The target is a DUF982 domain-containing protein from Frigidibacter.

Target sequence: MADWIKAVRLADDHGGRGILSVRGPVQAEVLMSSDRWPGVEGQKMSEARRLNLFAITGLVADEVARNAFVAAAREGGLRIIES

Starting nanobody, numbered sequentially along the chain: QVQLQESGGGLVQPGGSLRLSCAASGDVSSILVVGWYRQSPGKQRELVATISNLGSTNHVYSVKGRFTISRENAKNAWYLQMNSLKPEDTGVYYCHAVFFSESRSWGQGTQVTVSS

In silico complex, binder last:
Amino acid sequence: MADWIKAVRLADDHGGRGILSVRGPVQAEVLMSSDRWPGVEGQKMSEARRLNLFAITGLVADEVARNAFVAAAREGGLRIIES
Amino acid sequence: QVQLQESGGGLVQPGGSLRLSCAASGDVSSILVVGWYRQSPGKQRELVATISNLGSTNHVYSVKGRFTISRENAKNAWYLQMNSLKPEDTGVYYCHAVFFSESRSWGQGTQVTVSS
């Protein structure tokens, strides 16, 4: 299953968007590909999108995809609440 | 409900080529990623290649350079072009879709046999 045991909760301190809760790699990919994702695509975001698609298709463990997504969020200036 | 149907399998000699097709019925705009998987007798089903809704592709190492996943939006179809086929490529090939809703769909499979 692709859902993470512990959701990733994100705060955008600069955007005023409140708290986002991301429960798995499908939700992560949707968010990262949206206009709401901050900044331009950097190394961590590129890697996270790749690994999340791999987790969706079963090639890598869900935790690998989760860790990559956390790194991408930090690269984009988002703060992790309760990582 | 989206249903997937594979076609294009068959018997081919080593070094030969096949093109597998996966046709989808219904609204394919809800699909996030399509993958081709294969299963040899006595083994677990394994990923072969993926293509995302934005066109990004990935191929596993064992088929890189020989297989190419693609899609044709006008026909709601995805393809796996298989070149330089080897006996170890023998198996049942499945099309798999993951949706934005997080649901998943599998085709019924098409047999590929690479043998002298």

All structures and binding outcomes here were computed rather than measured.

Trial 1 changed L to E at position 54 in CDR2 and V to Y at position 98 in CDR3, and the model expected binding to fall. Binder L54 had only grazed target R49, while V98 had packed against target I56. The variant could not be placed reliably, so neither substitution could be singled out, and the starting design remained the baseline.

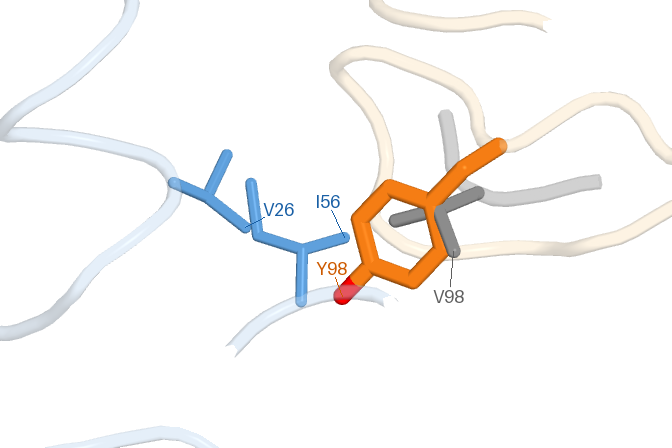
V to Y at position 98 near target V26 and I56, with the old side chain gray, the new one orange and target residues blue. In every panel, a dashed line is a polar contact in that particular model; some don't hold up in repeat predictions, and the text doesn't count them.

In trial 2, N to A at position 58 in CDR2 strengthened predicted binding. Both residues packed against target F54, so the contact list offered no explanation, though a methyl group plausibly suited that aromatic ring better than a polar amide. A58 joined the baseline.

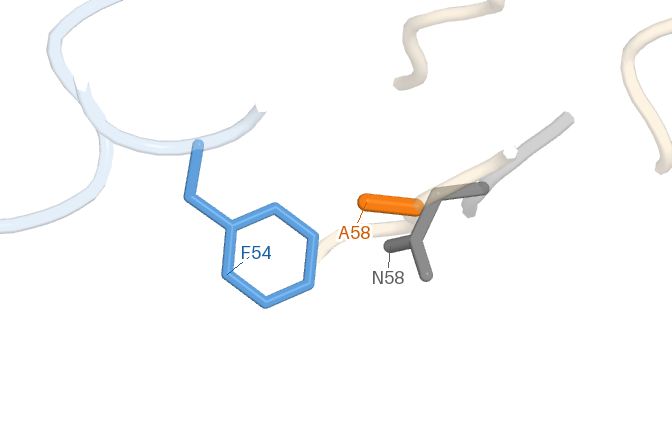
N to A at position 58, with target F54.

With F to M at position 100 in CDR3, trial 3 was predicted to grip more tightly than the baseline. Methionine kept the contact with target V30, and binder S56 gained one with target F54. A flexible chain may have settled against the helix more easily than a rigid ring. M100 was kept.

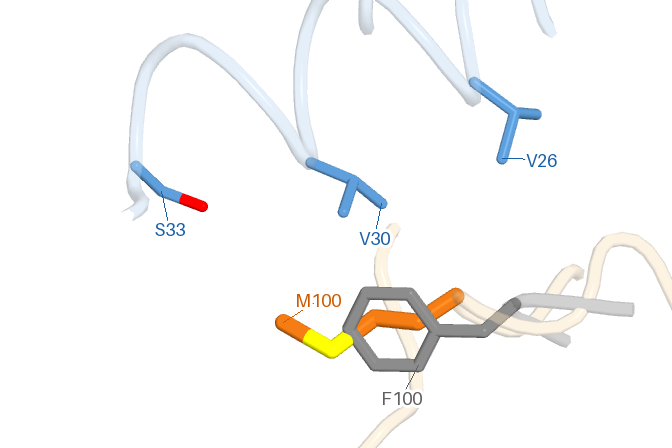
F to M at position 100, with target V26, V30 and S33.

Trial 4 combined L to F at position 32 and V to A at position 33 in CDR1 with N to L at position 53 in CDR2, and predicted binding went sharply down. Binder L32 had lain against target V26, E29 and I56, and V33 against I56 and T57, while N53 had hardly reached target L53. No dependable pose emerged. Reshaping the CDR1 packing was a plausible cause, but untested alone, and all three were dropped.

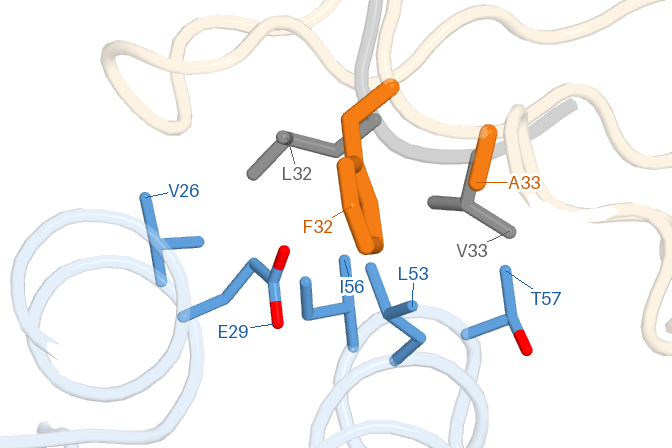
L to F at position 32 and V to A at position 33, laid onto the earlier pose, with target V26, E29, L53, I56 and T57.

For trial 5, L to S at position 54, the model expected weaker binding. In this baseline the leucine packed against target R49 and L53, whereas serine only brushed R49. Binder L32 also lost target I56, and binder S56 lost target F54. The shorter chain seemingly gave up useful packing in this pose, and leucine stayed.

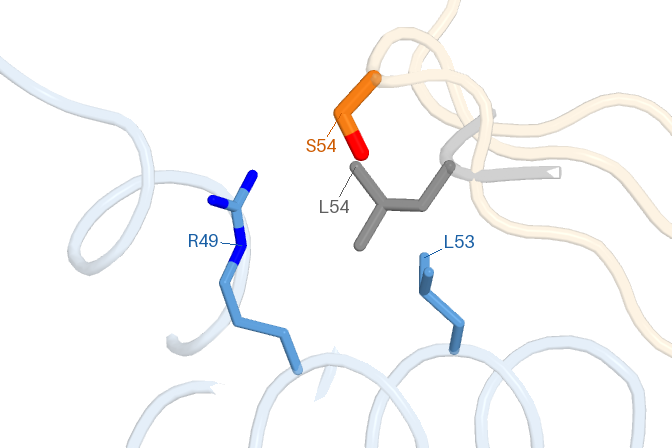
L to S at position 54, with target R49 and L53.

In trial 6, S to N at position 56 in CDR2 weakened predicted binding. Serine had rested on target F54; asparagine hydrogen-bonded to target E29 and the R49 backbone and packed against R49 and L53. The pose shifted, and binder S52 also bonded to E29, but CDR1 lost packing on target E29 and T57. The new bonds apparently did not pay for the rearrangement, and the baseline stood.

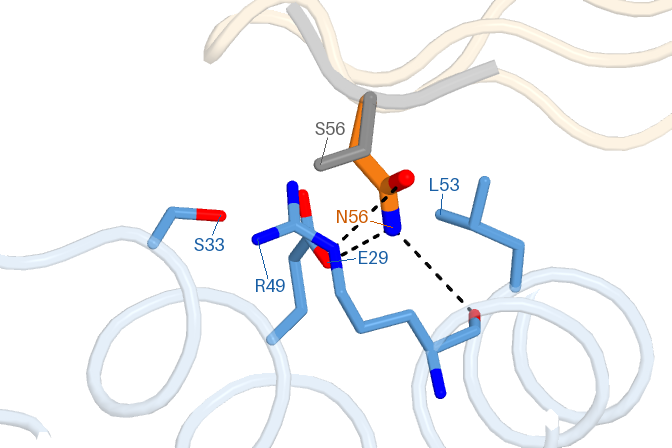
S to N at position 56, with the old binder laid onto the new pose, near target E29, S33, R49 and L53.

Trial 7 made three CDR2 substitutions, S to N at position 52, S to N at position 56 and T to N at position 57, and the modelled grip tightened. Position 52 traded packing on target L53 for a hydrogen bond to target E29, a natural partner for an amide donor. Binder N56 left target F54 and only skimmed R49 and L53, and position 57 remained marginal. Elsewhere, binder L32, V33 and framework L47 picked up target V30, E29 and F54 respectively, while some other packing lapsed. Since N56 alone had hurt, its companions probably mattered, though neither was isolated. All three entered the baseline.

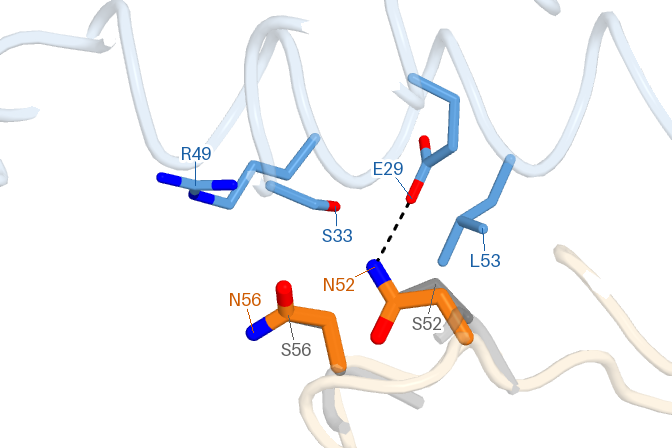
S to N at positions 52 and 56, with the old binder laid onto the new pose, near target E29, S33, R49 and L53.

Trial 8 tried L to M at position 32 and N to D at positions 52 and 56, and the predicted direction was downward. The pose moved: binder M32 exchanged target V30 for L53 and I56, D56 lay against target F54, and D52 packed on target L53 with the bond to E29 gone. Aspartate cannot normally donate that bond and would repel glutamate, which may have contributed. None was retained.

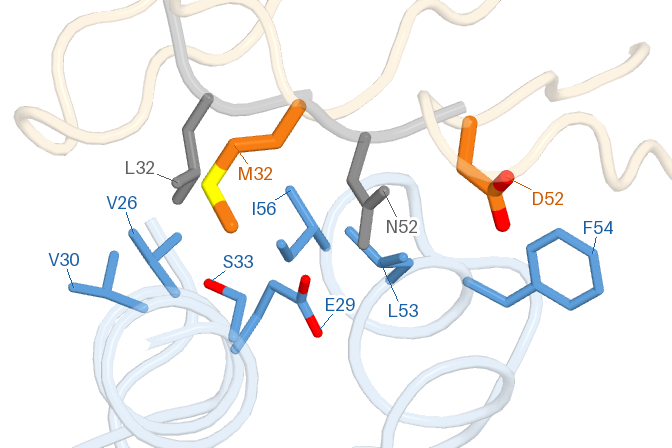
L to M at position 32 and N to D at position 52, with target V26, E29, V30, S33, L53, F54 and I56.

For V to N at position 98, in trial 9, the model expected binding to fall steeply. Asparagine still touched target I56, but binder R104 lost its hydrogen bond to that residue's backbone. A polar amide against isoleucine likely fitted poorly and unsettled the nearby bond. Valine stayed.

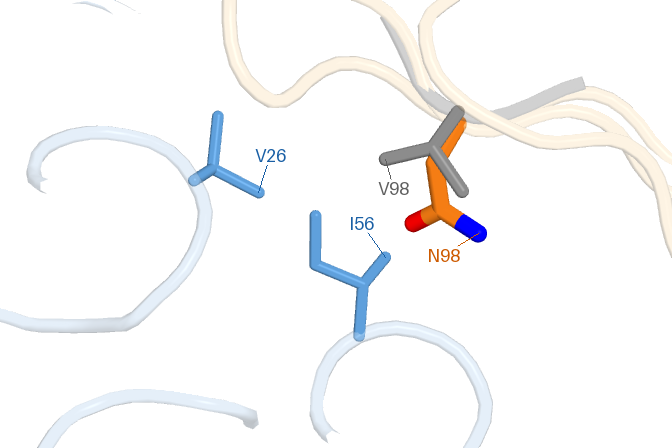
V to N at position 98, with target V26 and I56.

Trial 10, M to F at position 100, greatly weakened predicted binding. Methionine by now only grazed target V26 and V30, and phenylalanine packed properly on V30, yet binder L32 lost target V26 and V33 lost target E29. The ring may have made its own contact at CDR1's expense. In agreement with trial 3, methionine was kept.

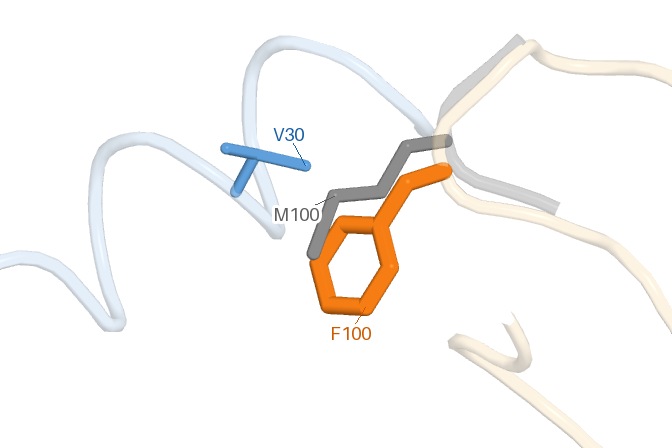
M to F at position 100, with target V30.

With V to P at position 33, T to N at position 50 and N to P at position 57, trial 11 was expected to grip far more loosely. Binder V33 had packed against target E29, L53 and I56, and T50 in CDR2 against L53 and T57, while N57 had made little contact. The model found no convincing arrangement. Lost packing or proline's backbone constraints could each have been responsible, and the set was discarded.

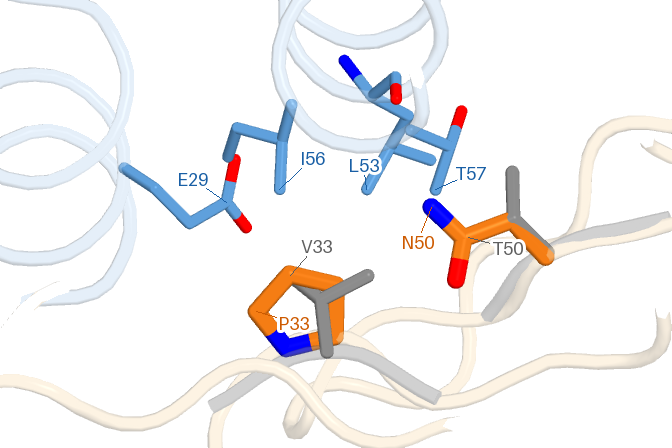
V to P at position 33 and T to N at position 50, laid onto the earlier pose, with target E29, L53, I56 and T57.

Trial 12 paired L to S at position 54 with M to F at position 100, and predicted binding dropped a long way. The leucine now rested on target S33, which serine scarcely reached. F100 again packed on target V30, and binder V33 again lost target E29. Phenylalanine alone had already caused a large drop, so serine's share was unclear. The baseline was unchanged.

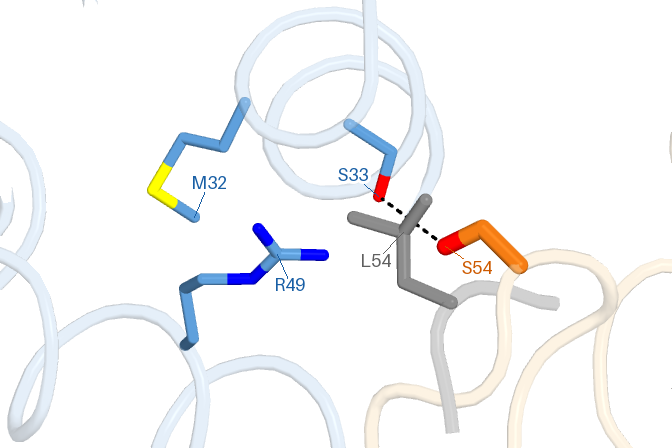
L to S at position 54, with target M32, S33 and R49.

For trial 13, M to F at position 100 plus S to R at position 103 in CDR3, the model expected much weaker binding. Neither residue at 103 made a lasting target contact. Binder N56 gained a hydrogen bond to target R49, but F100 on target V30 once more came with the loss of binder V33's packing on E29. The ring was again the likely cause, and both were dropped.

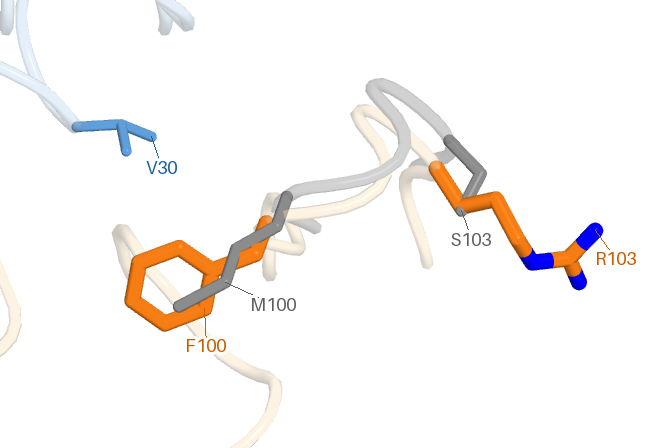
M to F at position 100 and S to R at position 103, with target V30.

In trial 14, L to S at position 54 with E to K at position 102 in CDR3 strengthened predicted binding. Binder E102 had sat close to target D3, negative beside negative. Lysine formed a salt bridge with D3, kept the packing on target V26 and added M1. Binder S54 made only faint contact with target S33, which now hydrogen-bonded to binder N52, while L32 regained target I56 and M100 settled on V30. Binder V33 lost target E29 here too, so that contact was evidently dispensable. The charge reversal was the likeliest benefit, although it was never tested alone. Both substitutions entered the baseline.

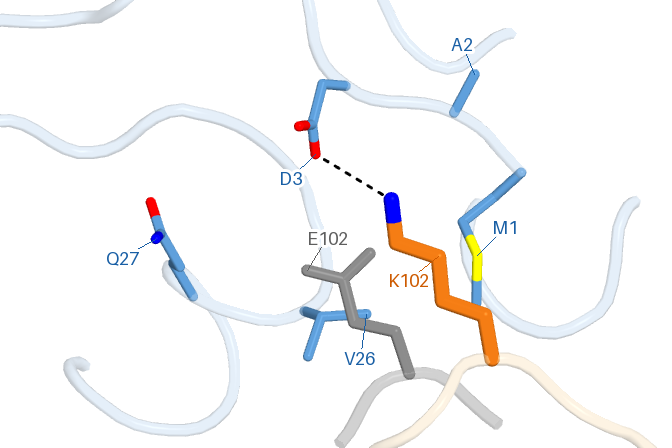
E to K at position 102, with target M1, A2, D3, V26 and Q27.

With R to F at position 104 in CDR3, trial 15 was predicted to hold the target far more loosely. Arginine had hydrogen-bonded to the backbone of target I56, which a phenyl ring cannot do, and the variant had no reliable pose. As in trial 9, this suggested that the bond was an anchor. Arginine stayed.

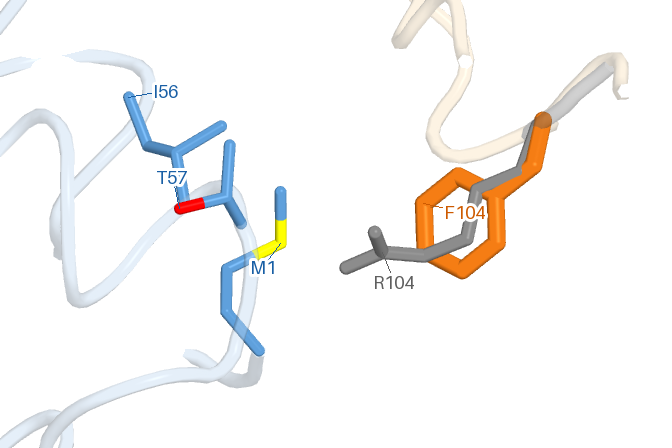
R to F at position 104, laid onto the earlier pose, with target M1, I56 and T57.

Trial 16 changed L to Q at position 32, and predicted binding headed steeply downward. Leucine had spanned target V26, E29 and I56; with glutamine, the binder's placement became uncertain. This largely hydrophobic spot probably accommodated an amide poorly, and leucine was retained.

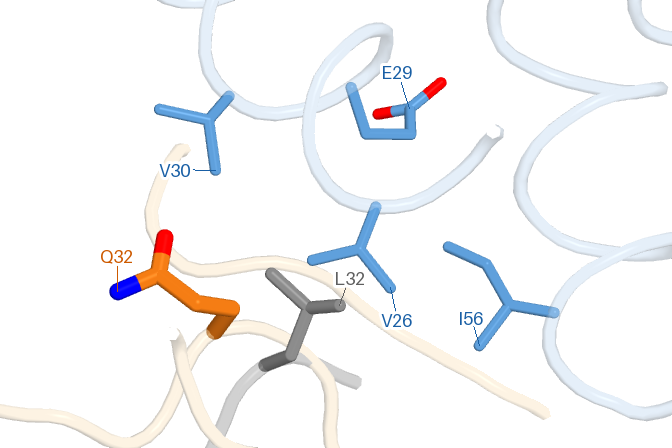
L to Q at position 32, with target V26, E29, V30 and I56.

For trial 17, A to K at position 58, the model expected a large fall in binding. Alanine had packed against target F54, and lysine gave no trustworthy pose. Together with trial 2, this suggested a site suited to something small and nonpolar. Alanine stayed.

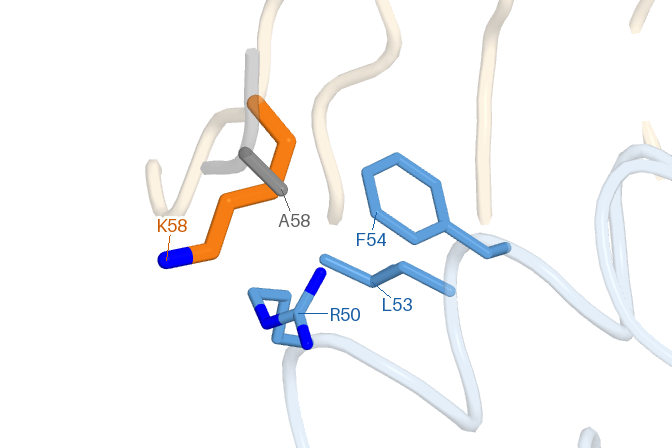
A to K at position 58, with target R50, L53 and F54.

The best design overall came from trial 14, with a confidently modelled interface and far better predicted binding than the start. It carried the substitutions N52, S54, N56, N57, A58, M100 and K102.

Final sequence: QVQLQESGGGLVQPGGSLRLSCAASGDVSSILVVGWYRQSPGKQRELVATINNSGNNAHVYSVKGRFTISRENAKNAWYLQMNSLKPEDTGVYYCHAVFMSKSRSWGQGTQVTVSS

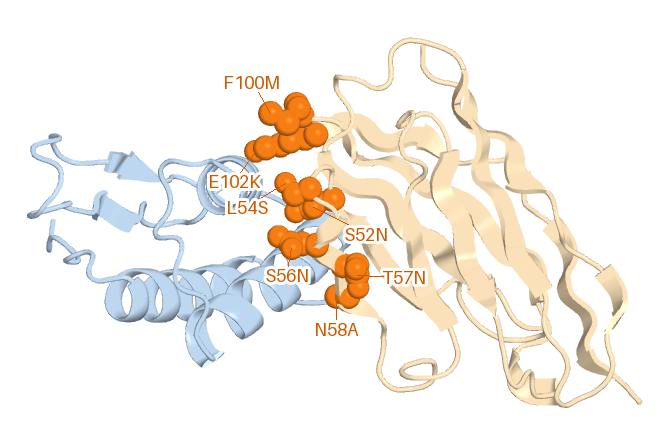
The final complex, with the target pale blue, the binder pale orange and side chains that differ from the start as orange spheres.

The predictions favored compact, mostly nonpolar packing on this target's helices: binder L32, V33 and V98 around target I56, with L32 also covering V26 and E29; flexible M100 on target V30; and small A58 on target F54. Binder L47 and T50 extended that packing to target T57, whose backbone bonded to framework Y37. The favored polar residues had matching partners: binder N52 with target E29 and S33, K102 with target D3, and R104 with the target's I56 backbone.

The predictions disfavored polar side chains at binder positions 32, 58 and 98, and phenylalanine at 100 or 104. Less certainly, since those changes came in combinations, they argued against acidic residues facing target D3 or E29.